# Side-chain replacements in a nanobody directed at a VapC toxin

The target was a VapC family toxin from a type II toxin-antitoxin system of Bacteroidota: MRYTQAHLKNQIDFWKNVFKEIIILSLDETCVDTAVLINANLKRKRKQIDLADLLIASTAVSNNLPLVTLNRKHFDRIDELSILD

The starting binder was a nanobody of 123 residues: QVKLEESGGGSVQAGGSLRLSCAASGHTSSNALMGWFRQVPGKEREGVARILSIDDNTWYADSVRDRFTISQDNAKNTVYLQMNSLKLEDTAIYYCTLLQLDPNYPGSPIKVWGQGTQVTVSS

Predicted starting complex, target first:
């Protein structure tokens, strides 16, 4: 029992420290408008992506942040997006 | 650099009409999202209408649908907001906005606001 409670407190403290270092980005109107612009370019190129990926990309682009992903497959289509492997 | 110049604001009686214009100058893109926001002092800005330059798609706030019409003249880099059947609650400062993606700096969208033009509707 004491091992379990001491272990849980250490895990809670770890996640508290992680959340102190994380910035959570909201899907605001500028992100949505950015998605509209990205989608218009992809539609012209016949390279449209699904909505979830589009919103992820637009959030990164509108906040001037690179995207970290293990799967570049559909994100490579977006010229405005910086991708980190 | 992109600049926005608004015109056409003023005072009108309820039920009347006004037409706003917004001319964009500088490094504009053929794929830009232009439109208007409005703000009553002490309240948050509210989106009014948007138009996508590349295909003329339009979007309107529910409060202005069927009364306001956004349009564009791409040869002049200008968007227009025709405001009909104006109501007292349409009184606000109207800001033209432009959002475009910078082809020279990926991941750095350009968002520009005009200086605002006053629209006043009286009974």
């Amino acid at each position: 029992m004491r091992y379990t409670q001491a272990h849980l407190k250490n895990q809670i403290d770890f996640w508290k420290n992680v959340f102190k270092e994380i910035i959570i980005l909201s899907l605001d109107e500028t992100c949505v408008d950015t998605a509209v612009l990205i989608n218009a370019n992809l539609k012209r190129k016949r390279k449209q992506i699904d909505l979830a990926d589009l919103l992820i990309a637009s959030t990164a682009v509108s906040n001037n942040l690179p995207l970290v992903t293990l799967n570049r497959k559909h994100f490579d289509r977006i010229d405005e997006l910086s991708i980190l492997d | 650099q992109v600049k926005l110049e608004e015109s056409g604001g003023g005072s009108v009686q309820a039920g009347g009409s006004l037409r706003l214009s917004c001319a964009a100058s500088g490094h504009t893109s053929s794929n830009a999202l232009m439109g208007w926001f409005r703000q009553v002092p002490g309240k948050e800005r509210e989106g009014v209408a948007r138009i996508l330059s590349i295909d003329d798609n339009t979007w309107y706030a529910d409060s202005v649908r069927d009364r306001f019409t956004i349009s564009q003249d791409n040869a002049k880099n200008t968007v227009y907001l025709q405001m009909n059947s104006l109501k007292l609650e349409d009184t606000a400062i109207y800001y033209c906005t432009l959002l475009q993606l910078d082809p020279n700096y990926p991941g750095s969208p350009i968002k520009v606001w005009g200086q605002g033009t006053q629209v006043t509707v009286s009974s």

The site lay mainly along the target helix from Glu29 to Arg44, with acidic Glu29 and Asp33 beside nonpolar Val36 and Leu37, and extended to Val61, Ser62, Asn64 and the stretch from Asp79 to Ser82. All replacements were made in the binder, and both chains are numbered sequentially, without an antibody numbering scheme. Nothing was measured in the laboratory: every structure and effect came from computational prediction.

## Trial 1: R50Y + P109R

R50Y + P109R was predicted to be deleterious relative to the starting design. Arg50 in CDR2 had formed salt bridges with target Glu29 and Asp33, while Pro109 in CDR3 had rested on target Val61 and Ser62. The variant could not be placed reliably, and either replacement may have been responsible.

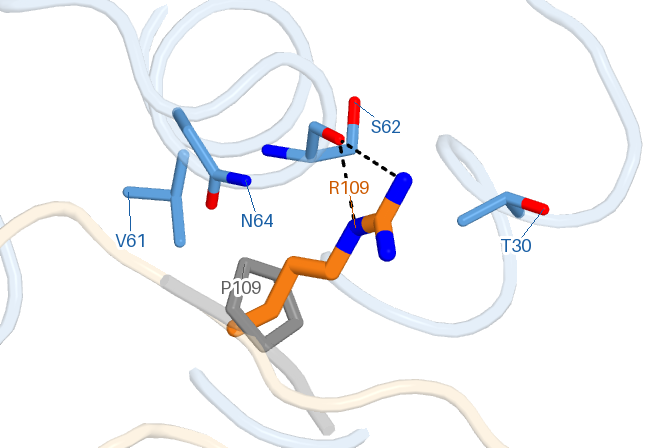
P109R near target Thr30, Val61, Ser62 and Asn64, with the old side chain gray, the new one orange and target residues blue. Only one of the repeated predictions is pictured each time, with dashes for its possible hydrogen bonds; the discussion ignores those that don't recur across predictions.

## Trial 2: L99N

The predicted effect of L99N was neutral. In CDR3, Leu99 had lain against target Asp33 and Leu37, whereas asparagine hydrogen-bonded to Asp33. That bond may have offset the lost packing and several contacts that disappeared elsewhere. The starting design was retained.

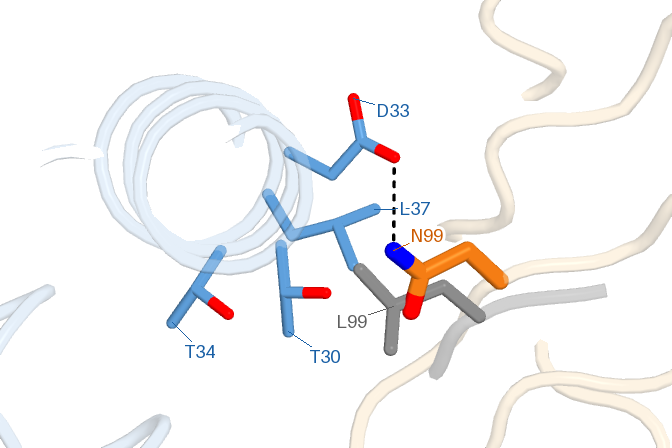
L99N beside target Thr30, Asp33, Thr34 and Leu37.

## Trial 3: R50T + L101Y + G107M

Together, R50T + L101Y + G107M were predicted to be deleterious. Besides removing the charge at binder position 50, they altered two CDR3 residues: Leu101, which had touched target Leu37 and Glu80, and Gly107, whose backbone had bonded to that of Glu80. No dependable binding mode emerged to distinguish their effects.

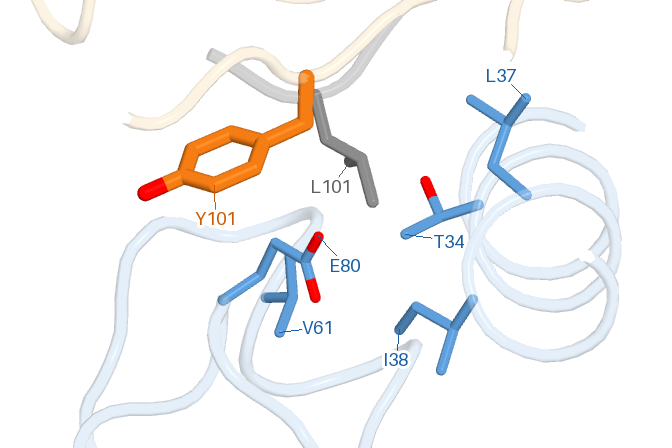
L101Y laid onto the earlier pose, with target Thr34, Leu37, Ile38, Val61 and Glu80.

## Trial 4: R50F + L99I + L101I

R50F + L99I + L101I was predicted to be neutral. The binder adopted a different pose, without the Arg50 salt bridges. Phe50 met target Leu27 and Val32, Ile99 met Val32 and Val36, and Ile101 met Val36, Leu37 and Ala40. Nonpolar packing apparently compensated in this arrangement, but it was not carried forward.

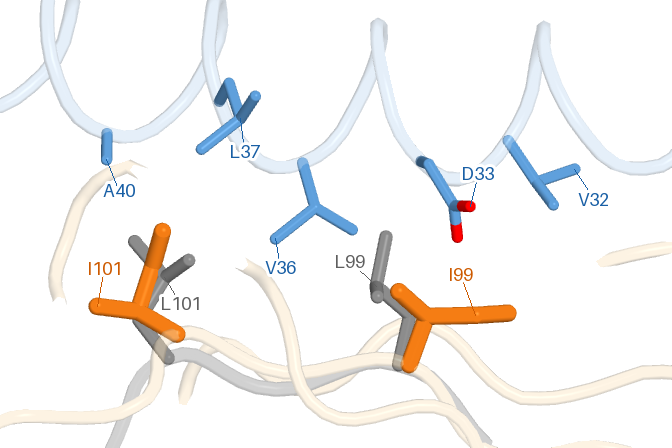
L101I and L99I near target Val32, Asp33, Val36, Leu37 and Ala40, with the old binder laid onto the new pose.

## Trial 5: N31V + R50K

A neutral outcome was also predicted for N31V + R50K, leaving the starting design in place. Lys50 preserved both salt bridges, as suited another long, positive side chain. In CDR1, Asn31 had hydrogen-bonded to target Asn41 and the Leu37 backbone, while valine only grazed that region.

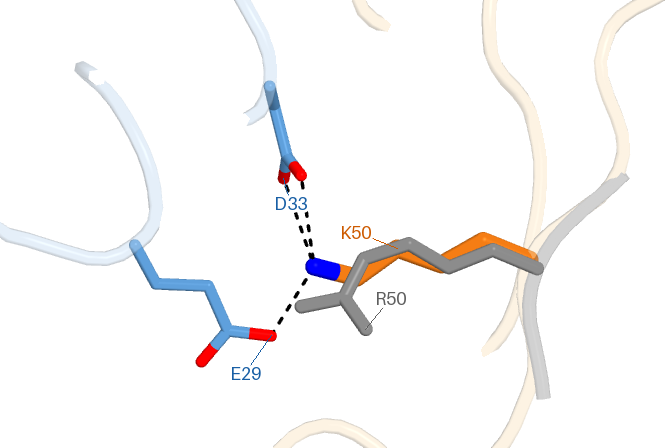
R50K facing target Glu29 and Asp33.

## Trial 6: R50D

On its own, R50D was predicted to be deleterious, and the binder's placement became uncertain. In the original pose, aspartate would put a negative charge opposite target Glu29 and Asp33, probably exchanging attraction for repulsion.

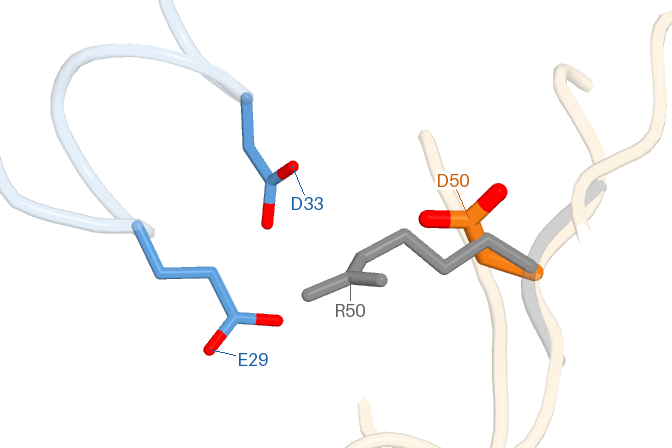
R50D laid onto the earlier pose, with target Glu29 and Asp33.

## Trial 7: L101F

L101F was predicted to be beneficial and became the best design so far. Phenylalanine kept leucine's contacts with target Leu37 and Glu80 and also reached Thr34, Ile38 and Val61. The larger ring seemed to fill this mostly nonpolar patch more completely, outweighing losses that included the backbone bond from binder Gly107 to target Glu80.

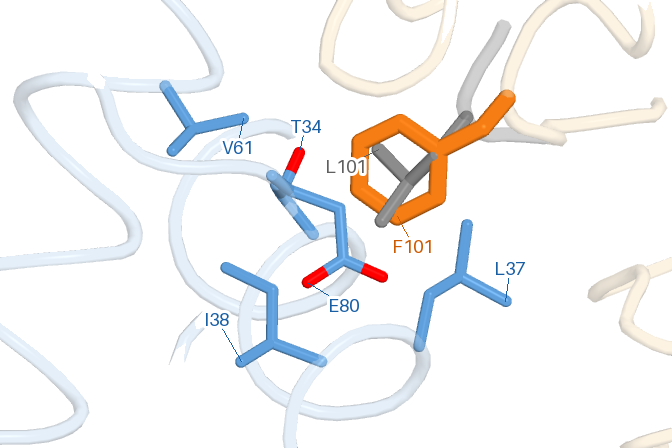
L101F among target Thr34, Leu37, Ile38, Val61 and Glu80.

## Trial 8: S108T

Against the Phe101 design, S108T was predicted to be neutral and was not kept. Both serine and threonine at this CDR3 position only brushed target Asn64, so the added methyl group probably had little to engage.

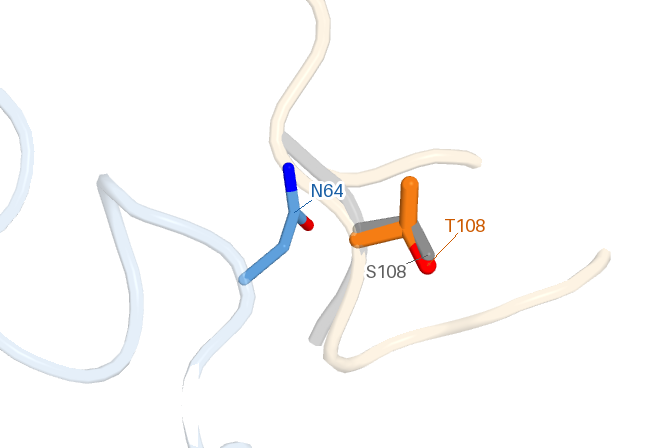
S108T next to target Asn64.

## Trial 9: F101P + I110E

A strongly deleterious effect was predicted for F101P + I110E. Of the target residues that Phe101 had covered, proline retained only Leu37, and the bond from binder Asn31 to target Asn41 also disappeared. Binder position 110 made no lasting contact either way. Loss of the ring was the likelier cause, although the added charge could have contributed.

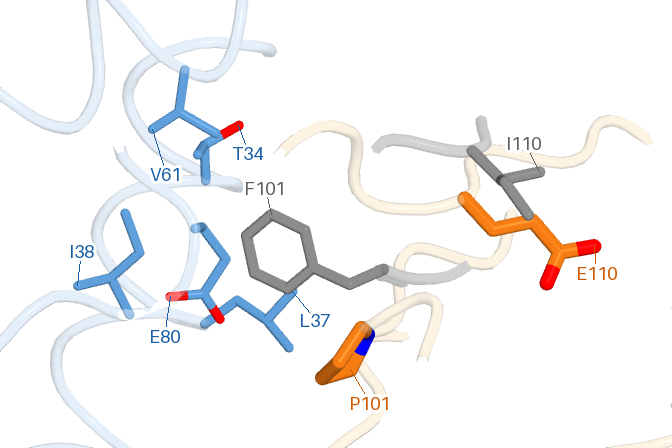
F101P and I110E, with target Thr34, Leu37, Ile38, Val61 and Glu80.

## Trial 10: L99S + G107H

L99S + G107H was predicted to be markedly deleterious and yielded no trustworthy pose. Serine offered less surface than Leu99 had presented to target Asp33 and Leu37, while histidine added bulk where Gly107 had skimmed target Val61, Asn64 and Glu80. Their contributions could not be separated.

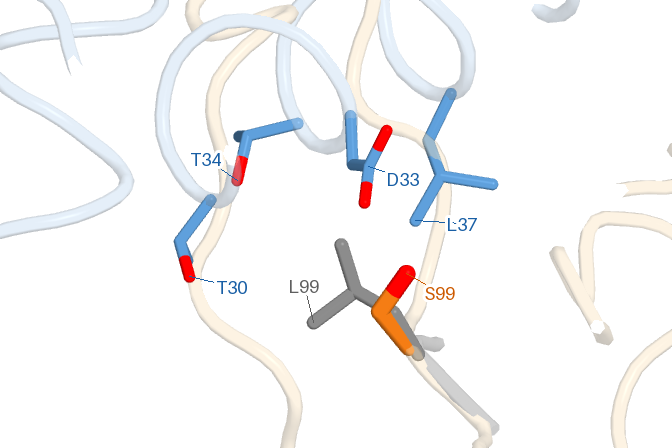
L99S laid onto the earlier pose, with target Thr30, Asp33, Thr34 and Leu37.

## Trial 11: L52I + K111G

The pair L52I + K111G was predicted to be highly deleterious. In CDR2, Ile52 still lay on target Val36, as leucine had. In CDR3, glycine gave up the hydrogen bond from Lys111 to target Thr30, along with a positive charge near an acidic surface. This was the more visible loss, but isoleucine's different shape may also have mattered.

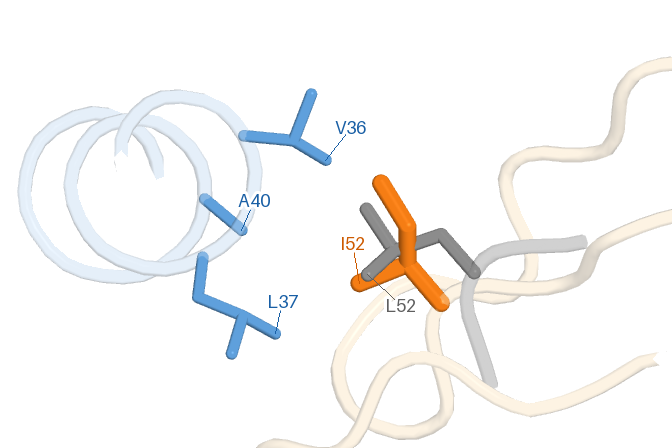
L52I beside target Val36, Leu37 and Ala40.

## Trial 12: L33Q

For L33Q, the prediction was deleterious. Binder Leu33 in CDR1 had packed against target Asp33 and Val36, whereas glutamine hydrogen-bonded to Asp33. The polar bond apparently did not repay the lost packing.

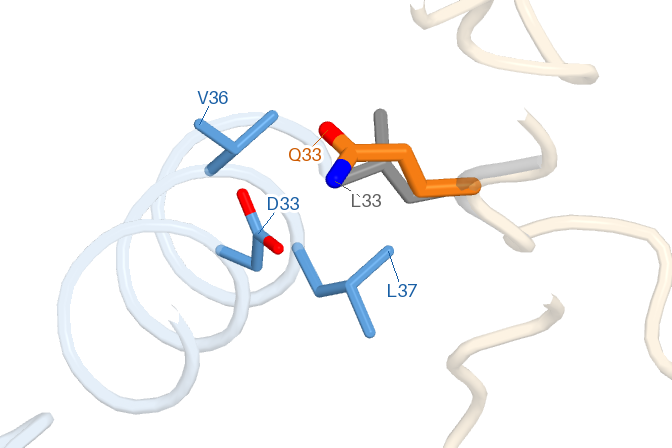
L33Q near target Asp33, Val36 and Leu37.

## Trial 13: L33R + P109Y

L33R + P109Y was predicted to be severely deleterious. The pair removed binder Leu33 from the target helix and Pro109 from target Ser62, and no reliable complex was obtained. A charge may have been unsuitable beside target Val36, or losing proline may have disturbed CDR3.

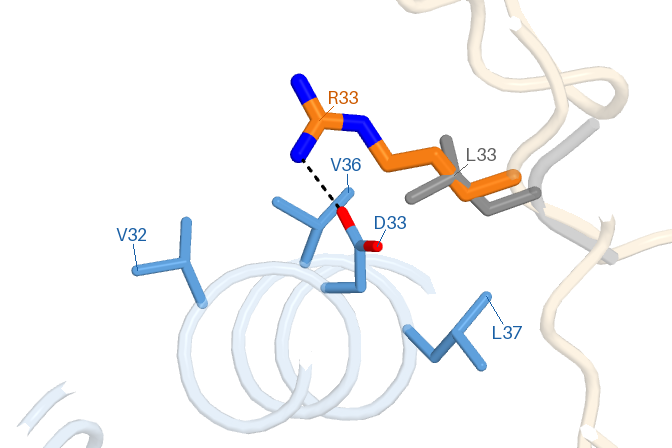
L33R near target Val32, Asp33, Val36 and Leu37.

## Trial 14: R50K + G107K

In combination, R50K + G107K were predicted to be beneficial and joined L101F in the best design so far. Arg50 had by then paired only with target Asp33, whereas Lys50 bridged to Glu29 as well. Where glycine had made only glancing contact, Lys107 lay along target Glu80 and hydrogen-bonded to the backbones of Asp79 and Leu81. Both lysines plausibly suited their acidic surroundings, though neither was tested alone.

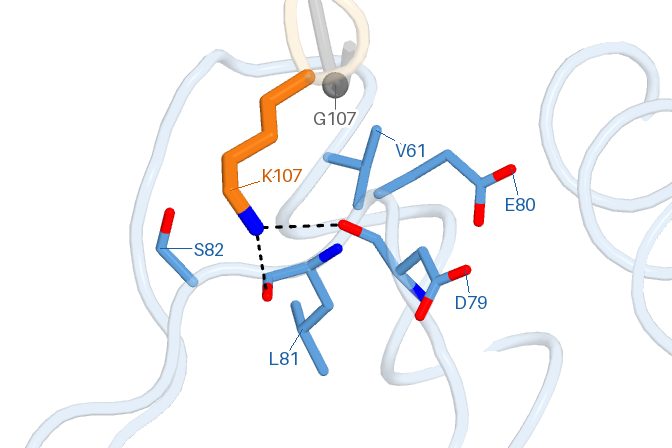
G107K with target Val61, Asp79, Glu80, Leu81 and Ser82.

## Trial 15: L52I + S108E + K111I

Relative to this updated design, L52I + S108E + K111I was predicted to be strongly deleterious. Binder positions 52 and 108 kept their contacts, but Ile111 merely rested on target Thr30 where lysine had hydrogen-bonded, and binder Asn31 lost its bond to target Asn41. As in trial 11, L52I accompanied the removal of Lys111, so the cause remained ambiguous.

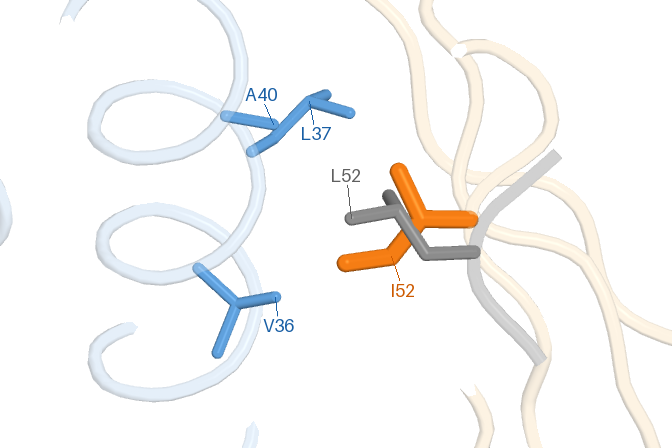
L52I with target Val36, Leu37 and Ala40.

## Trial 16: L33Y

L33Y was predicted to be neutral and was not adopted. Binder Leu33 had touched only target Asp33 in this background, while tyrosine also reached Val36 and Leu37. The contacts did not explain why the broader packing brought no gain.

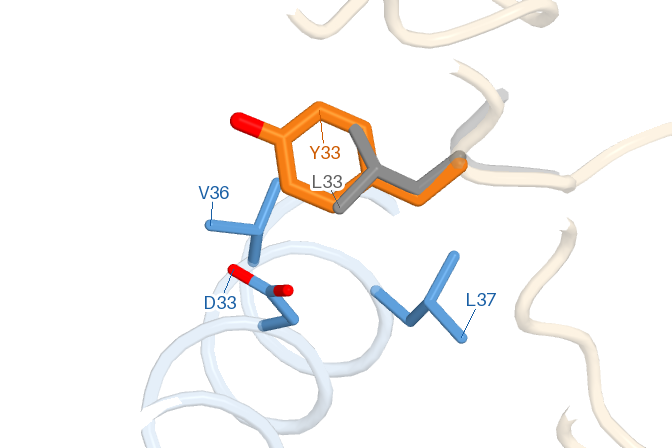
L33Y against target Asp33, Val36 and Leu37.

## Trial 17: T28I + W59I + L99F

A beneficial effect was predicted for T28I + W59I + L99F, and all three were kept. Phe99 extended leucine's packing on target Asp33 and Leu37 to Thr30 and Thr34. Ile28 in CDR1, like threonine, made no persistent contact, and Ile59 in CDR2 came only lightly against target Val36. Binder Ser108 gained a hydrogen bond to target Asn64, while Lys107 lost its bonds to the target backbone and Lys111 its bond to target Thr30. Wider coverage by Phe99 was a plausible explanation, though it was not isolated.

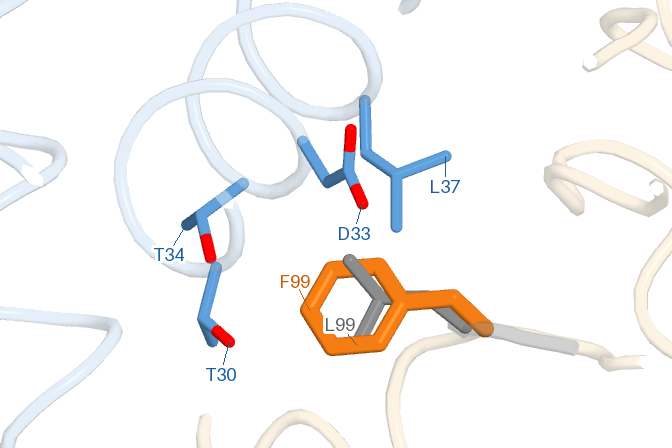
L99F against target Thr30, Asp33, Thr34 and Leu37.

## The resulting design

The best design overall carried T28I + R50K + W59I + L99F + L101F + G107K: QVKLEESGGGSVQAGGSLRLSCAASGHISSNALMGWFRQVPGKEREGVAKILSIDDNTIYADSVRDRFTISQDNAKNTVYLQMNSLKLEDTAIYYCTLFQFDPNYPKSPIKVWGQGTQVTVSS

It was predicted to be far better than the starting design, with a confidently modelled interface. In this complex, Lys107 hydrogen-bonded to target Ser82, and Lys111 formed a salt bridge with target Asp33.

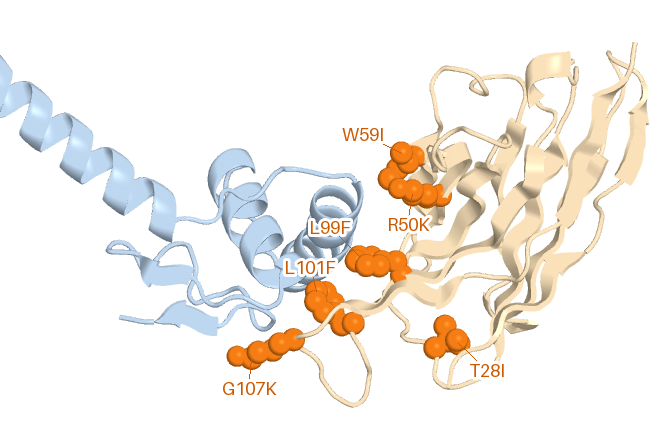
The final complex, with the target pale blue, the binder pale orange and side chains differing from the start as orange spheres.

## What the predictions favored

The predictions favored large nonpolar side chains on the target helix, flanked by positive charges. The clearest case was binder Phe101, against target Leu37, Ile38 and Val61. Phe99 covered the adjoining surface, although its support came from a combined trial. Binder position 33 accepted leucine or tyrosine, Leu52 covered target Val36, and Asn31 supplied hydrogen bonds near target Asn41.

Lysine or arginine at binder position 50 complemented target Glu29 and Asp33, and the only variant to dispense with that charge without penalty adopted another pose. Lys111 near target Asp33 and Lys107 beside target Glu80 fitted the same pattern.

The predictions argued against aspartate at binder position 50 and glutamine at 33. Less directly, because other replacements accompanied them, they also discouraged proline at 101, serine at 99, arginine at 33, isoleucine at 52 and the removal of Pro109 or Lys111.